A phenylalanine near the start of the chain marks one end of the binding site on bacterial 2-C-methyl-D-erythritol 2,4-cyclodiphosphate synthase. From there the site runs across a β-sheet to a loop and short helix.

Target sequence: MFRIGQSSDIHQLIQGRKLILGGVEIDHERGLLGHSDADALLHAIAESILGALALGDLGKHFPDTAKEYKNMNSLWMLQEVYKMMDKQGYKINNLDALIMIERPKMAPHIAKMRENVAAALHCDIDQVSIKATRGEKMGFVGREEGVLAQCIVLLIKK

Starting minibinder, 63 residues: GKPTYSQELAAIYLKSARRMARGARKASGDREDEDAVAAALLRVAMGQYRQRLSLLGVKETNQ

Backbone model:
Amino acid sequence: MFRIGQSSDIHQLIQGRKLILGGVEIDHERGLLGHSDADALLHAIAESILGALALGDLGKHFPDTAKEYKNMNSLWMLQEVYKMMDKQGYKINNLDALIMIERPKMAPHIAKMRENVAAALHCDIDQVSIKATRGEKMGFVGREEGVLAQCIVLLIKK
Amino acid sequence: GKPTYSQELAAIYLKSARRMARGARKASGDREDEDAVAAALLRVAMGQYRQRLSLLGVKETNQ
Repeated sequence: MFRIGQSSDIHQLIQGRKLILGGVEIDHERGLLGHSDADALLHAIAESILGALALGDLGKHFPDTAKEYKNMNSLWMLQEVYKMMDKQGYKINNLDALIMIERPKMAPHIAKMRENVAAALHCDIDQVSIKATRGEKMGFVGREEGVLAQCIVLLIKK
Repeated sequence: GKPTYSQELAAIYLKSARRMARGARKASGDREDEDAVAAALLRVAMGQYRQRLSLLGVKETNQ
């Protein structure tokens, strides 16, 4: 039996923050605003899994108001979501995620992002597809104001 | 003819849905289950496609 989940996550780009996507710190003049490390890609992946399991959203499980989650590492959060999926009797069949960011280039970092996600979800790297595109100078992405991440996940019962 | 930007983008999301449906086919072996999953993946992918167009301020082509 299969379950499908999806999510989209947006974070503002600001000075004074590190740019972390897919668990990879990327050299850039601005990073992502958020309570956690603001890893939009991992948030979209995690929330798509929660959605597939009908477990609500990240805010339900990792509230911004909880002091223990301040500056939360999103790879740790994704590992916690894996445990919820595993407890429900599901595993990753595959997932396909997209990062929409104008700069910098994501291509040098994609392989490491896929490794990080596959490790956190206890699956093979070829079950994790991550793509990056630019806003083409259109919208908030093209104006370099923020980043969009999208994910579709397919879960299969163990 | 030459496809519009929105048509090229839709093809990308359709390819994603097809790839994921192929993964479901490998895991299941049940044709009816595979068809239902493929249809659902298509609907989700098209939803994300439309969301991307909206966020970029690009109007979807009517043709």

The binder lays two helices across this surface. All contacts and outcomes here are computed from predicted structures, evaluated where the proteins meet, rather than measured. Each trial makes one swap in the binder and is compared with the parent sequence, the best design up to that point.

## Trial 1: position 41

With p.Leu41Trp, computed binding goes down sharply. Leu41, on helix 2, rests against the target's Ile4, a pairing of two aliphatic side chains. The variant has no reliable predicted placement, possibly because the large indole does not fit between helix and sheet. Leu41 stays.

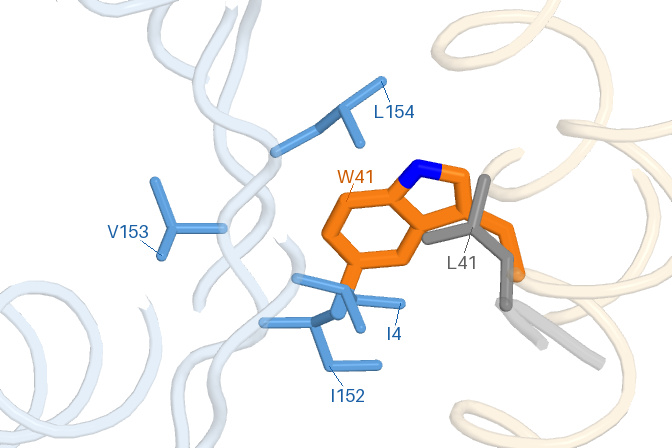
The p.Leu41Trp swap, with the old side chain in gray, the new one in orange, and target Ile4, Ile152 and Leu154 in blue. In every panel, a dashed line is a polar contact in that particular model; some don't hold up in repeat predictions, and the text doesn't count them.

## Trial 2: position 48

The swap p.Gln48Lys is predicted to be very damaging. From helix 2, Gln48 hydrogen-bonds to target Gln6 and to the backbone of target Ser7 and Cys151. An amide can both donate and accept hydrogen bonds, whereas lysine only donates and adds a charge, which may be why no convincing complex emerges. Gln48 is retained.

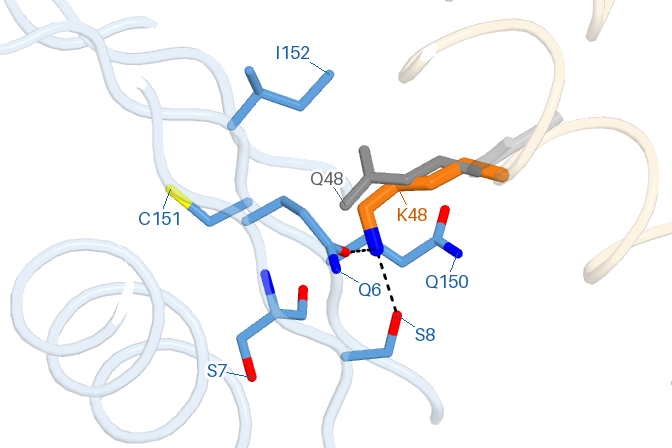
The p.Gln48Lys swap beside target Gln6, Ser7, Gln150 and Cys151.

## Trial 3: position 41

The p.Leu41Asp variant is a far poorer predicted binder and is dropped. It replaces the leucine touching target Ile4 with a short, charged side chain, and its docking becomes uncertain. Together with the tryptophan result, this suggests that the position needs both nonpolar character and moderate size.

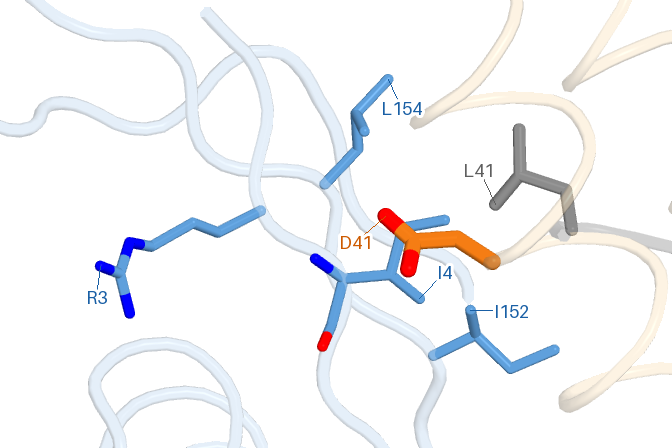
The p.Leu41Asp variant laid onto the parent's pose, near target Arg3, Ile4, Ile152 and Leu154.

## Trial 4: position 37

The swap p.Val37Tyr is expected to hurt badly. Val37, on helix 2, lies against the ring of target Phe2. With tyrosine the binder cannot be placed with confidence, perhaps because a long, hydroxyl-tipped ring crowds this end of the site. The parent sequence keeps valine.

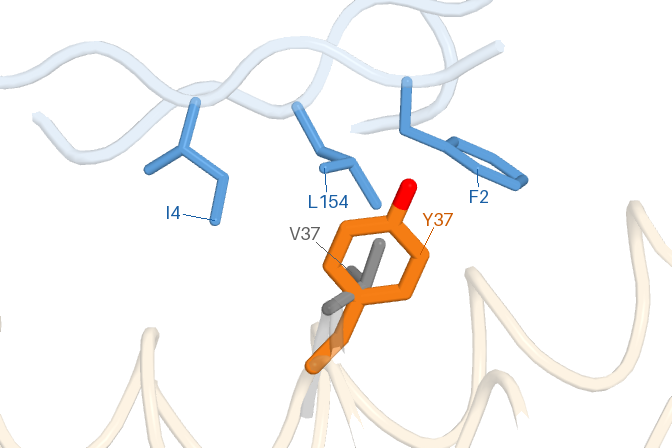
The p.Val37Tyr swap with target Phe2, Ile4 and Leu154.

## Trial 5: position 20

Computed binding goes down with p.Met20Ile. Met20 reaches from helix 1 across two target strands, touching Asn94, Asp96, Ile152, Val153 and Leu154. Isoleucine is also hydrophobic, but it is shorter and branched near the backbone, so it probably cannot cover the same patch. Its bound arrangement is unresolved, and Met20 stays.

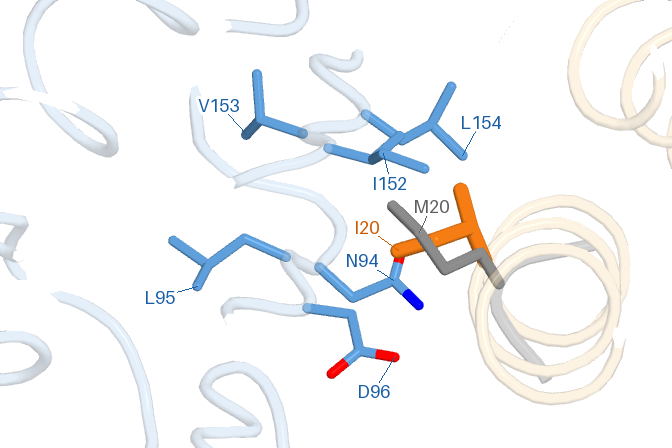
The p.Met20Ile swap over target Asn94, Asp96, Ile152 and Leu154.

## Trial 6: position 56

The swap p.Leu56Tyr is predicted to be tolerated, with no clear gain. At the end of helix 2, Leu56 contacts target Met100, Gly135 and Met138. Tyrosine keeps the last two and hydrogen-bonds to the backbone of target Arg134. Meanwhile, binder Arg52 loses target Leu98, and binder Val58 loses target Met138. The changes seem to cancel, and the swap is not kept.

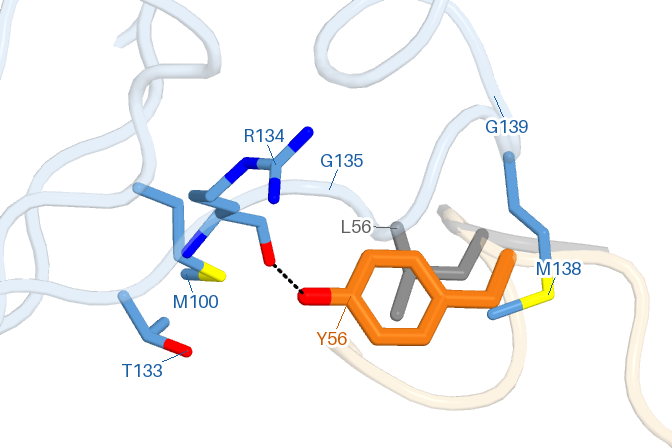
The p.Leu56Tyr swap among target Met100, Arg134, Gly135 and Met138.

## Trial 7: position 24

The p.Ala24Glu variant is expected to be a much weaker binder. Ala24, on helix 1, sets its methyl group against target Phe2. Glutamate brings bulk and negative charge, either of which could be costly beside that ring, and the prediction gives no dependable complex. Alanine remains.

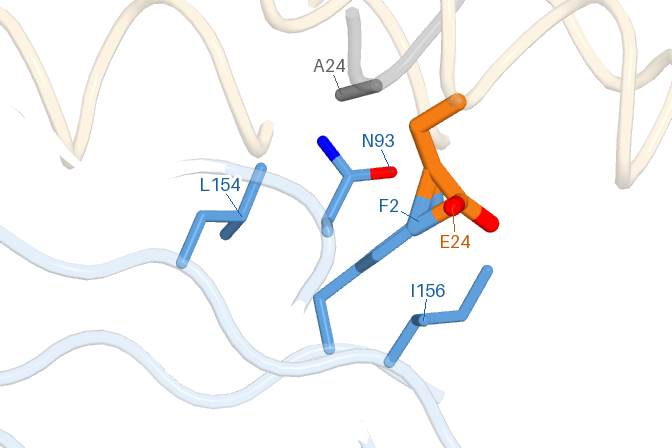
The p.Ala24Glu swap near target Phe2, Asn93, Leu154 and Ile156.

## Trial 8: position 37

With p.Val37Leu, computed binding is about unchanged. Leucine preserves valine's contact with target Phe2 and also reaches target Ile4 and Leu154. The position apparently accepts a somewhat larger aliphatic group, though not tyrosine. The added contacts bring no clear benefit, so Val37 stays.

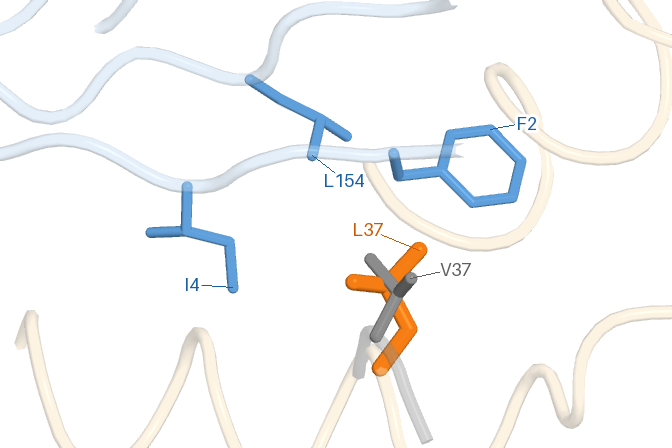
The p.Val37Leu swap with target Phe2, Ile4 and Leu154.

## Trial 9: position 34

The swap p.Glu34Thr is predicted to be highly advantageous. Neither residue at this helix 2 position touches the target consistently, so direct contacts do not explain the gain. Elsewhere, binder Tyr13 takes over from binder Arg52 against target Leu98, and Arg52 gains a hydrogen bond to the backbone of target Arg134. The helices may be seated a little differently. Thr34 enters the parent sequence.

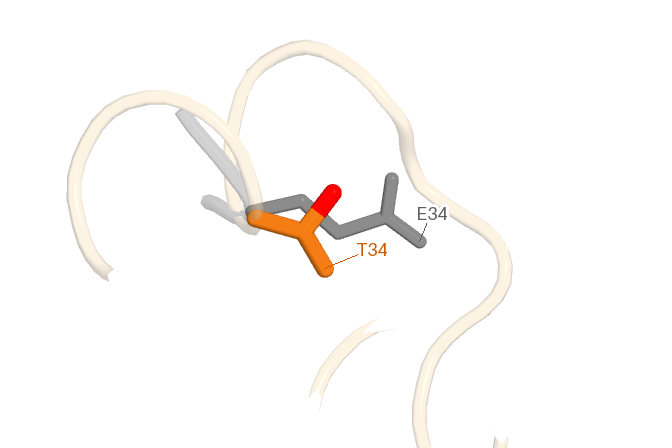
The p.Glu34Thr swap, with no target residue close enough to be drawn.

## Trial 10: position 27

Computed binding goes up with p.Ala27Ser. At the end of helix 1, Ala27 touches target Phe2 in the parent sequence. Serine keeps that contact and adds a hydrogen bond to target Asn93. Gaining a polar partner with little extra bulk is the likely benefit, and Ser27 is carried forward.

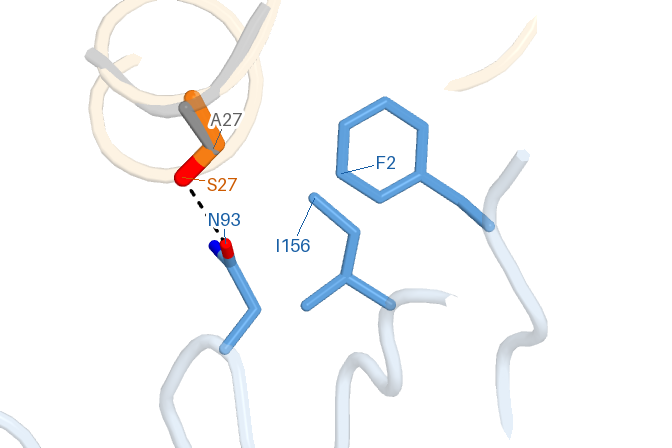
The p.Ala27Ser swap beside target Phe2, Asn93 and Ile156.

## Trial 11: position 56

The p.Leu56Ser variant is a much poorer predicted binder. In the current parent sequence, Leu56 lies against target Met100 and Val141. Serine loses both, making only a backbone-to-backbone hydrogen bond with target Gly139. Since tyrosine is tolerated in the earlier background, the position seems to need a sizeable nonpolar surface. Leucine is retained.

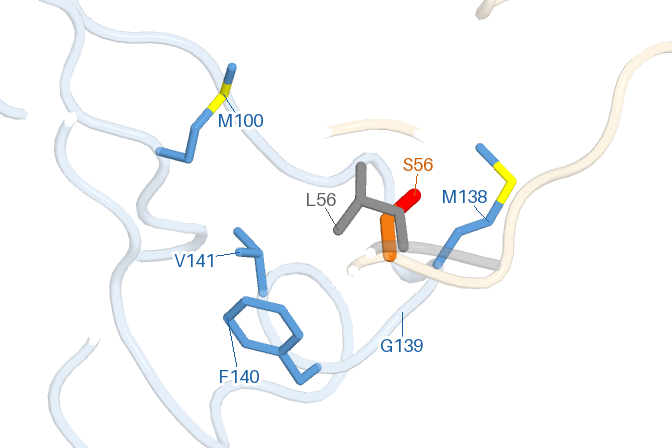
The p.Leu56Ser swap among target Met100, Gly139, Phe140 and Val141.

## Trial 12: position 52

The swap p.Arg52Val is expected to help, and it joins the parent sequence. On helix 2, Arg52 touches target Met100 and hydrogen-bonds to target Thr133, while valine keeps only the Met100 contact. On helix 1, binder Tyr5 now meets target Gly135, and binder Ile12 meets Thr133, so the smaller side chain may let that helix settle closer. This appears to outweigh two costs: binder Glu8 approaches the similarly charged target Glu136, and the backbone of binder Gln48 loses its hydrogen bond to target Gln150.

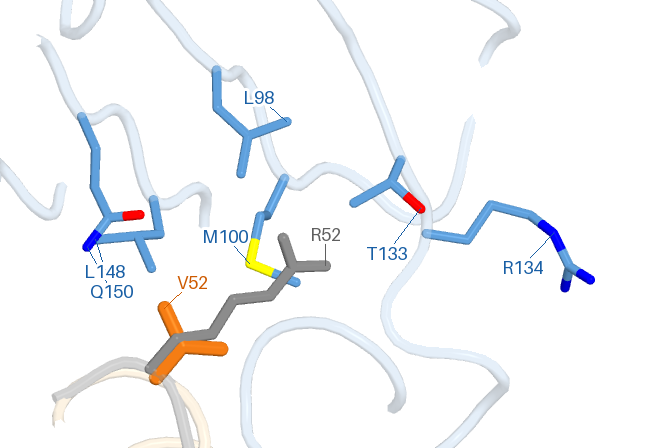
The p.Arg52Val swap near target Leu98, Met100, Thr133 and Arg134.

## Trial 13: position 44

With p.Val44Ser, computed binding goes down steeply. Val44, in the middle of helix 2, covers target Gln6 and Ile152. Serine is smaller and polar, so it would probably leave the isoleucine poorly covered. No well-defined binding mode is predicted, and the swap is set aside.

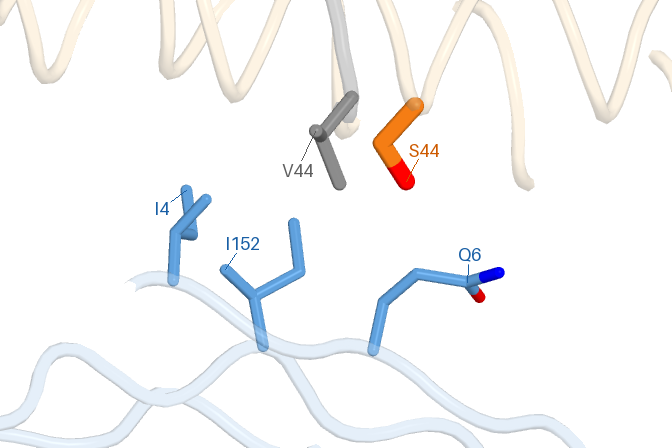
The p.Val44Ser swap with target Ile4, Gln6 and Ile152.

## Trial 14: position 12

The swap p.Ile12Leu is expected to neither help nor hurt. Ile12, on helix 1, touches target Thr133, and leucine extends this to target Leu98 and Lys131. However, binder Tyr13 loses Leu98, and binder Leu56 trades target Phe140 for target Met100. The packing seems mostly redistributed, and Ile12 stays.

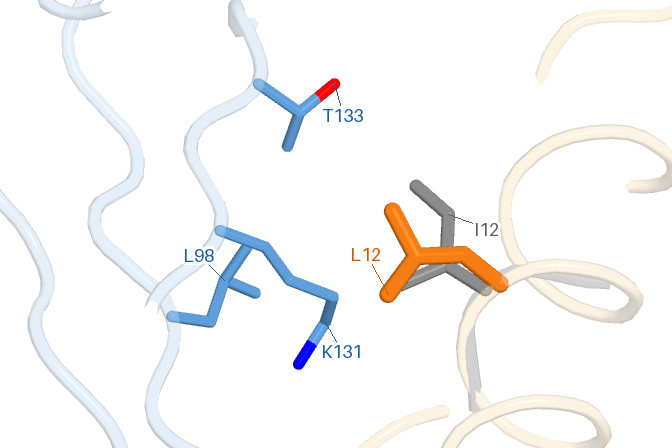
The p.Ile12Leu swap beside target Leu98, Lys131 and Thr133.

## Trial 15: position 20

The swap p.Met20Gln is predicted to be severely damaging. Met20 now touches target Leu95 as well as its earlier partners, whereas the variant lacks a trustworthy docked structure. Glutamine has similar reach but a polar tip. Read alongside isoleucine, this suggests that both shape and hydrophobicity matter here. Methionine is kept.

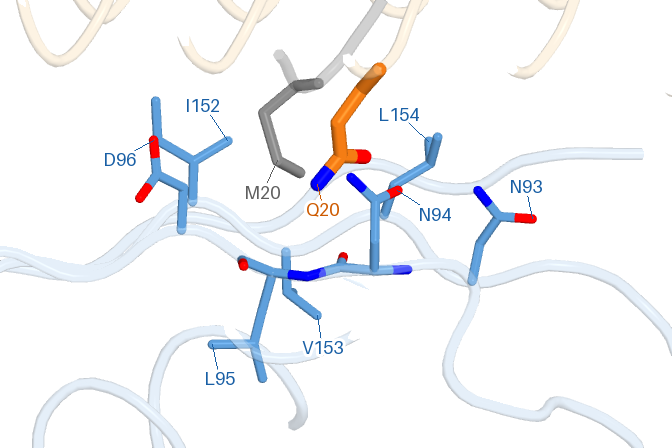
The p.Met20Gln variant laid onto the parent's pose, over target Asn94, Leu95, Asp96, Ile152 and Leu154.

## Trial 16: position 16

The p.Ser16His variant is expected to be a weaker binder. Ser16, on helix 1, hydrogen-bonds to target Asp96. Histidine leans on Asp96 and target Leu98 without making that bond, and binder Arg19 loses contact with target Asp96 and Ser129. A small hydroxyl seems to suit this carboxylate better than a ring does, and Ser16 remains.

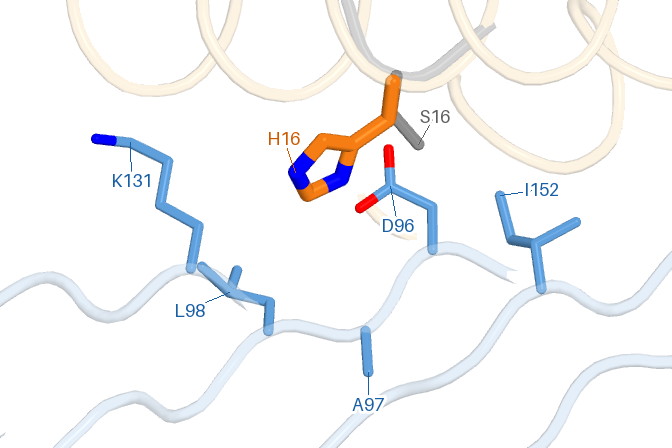
The p.Ser16His swap near target Asp96, Leu98 and Lys131.

## What the predictions favor

The best design overall is p.Ala27Ser/p.Glu34Thr/p.Arg52Val, a far better predicted binder than the starting design, with a confidently modelled interface.

Final sequence: GKPTYSQELAAIYLKSARRMARGARKSSGDREDTDAVAAALLRVAMGQYRQVLSLLGVKETNQ

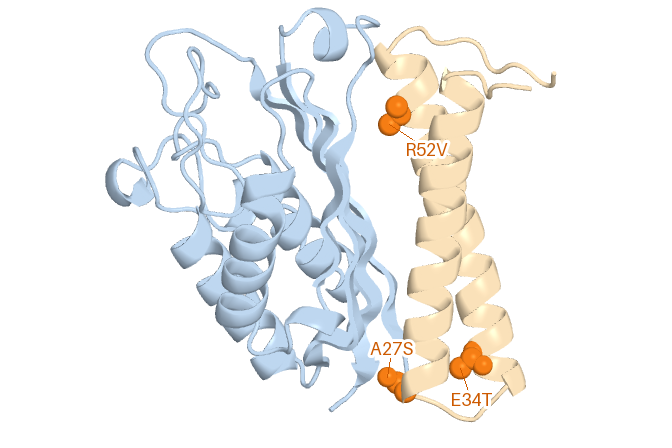
The final complex, with the target in pale blue, the binder in pale orange, and the side chains of p.Ala27Ser/p.Glu34Thr/p.Arg52Val as orange spheres.

The predictions favor closely fitted nonpolar side chains across the target's sheet. These are a long, flexible methionine at binder position 20, leucine at 41 against target Ile4, and valine at 44 over target Ile152. Around target Phe2, they favor alanine at binder position 24 and valine or leucine at 37. At the opposite end, compact valine is preferred to arginine at binder position 52, while 56 calls for a larger residue such as leucine or tyrosine.

The favored polar residues have specific partners: binder Gln48 with target Gln6 and the nearby backbone, binder Ser16 with target Asp96, and binder Ser27 with target Asn93. Threonine is strongly preferred to glutamate at binder position 34, despite making no steady contact.

On the binder, the predictions argue against charge at 24, 41 and 48, polar replacements at 20 and 44, and serine at 56. They also disfavor isoleucine at 20 and bulky rings at 16, 37 and 41.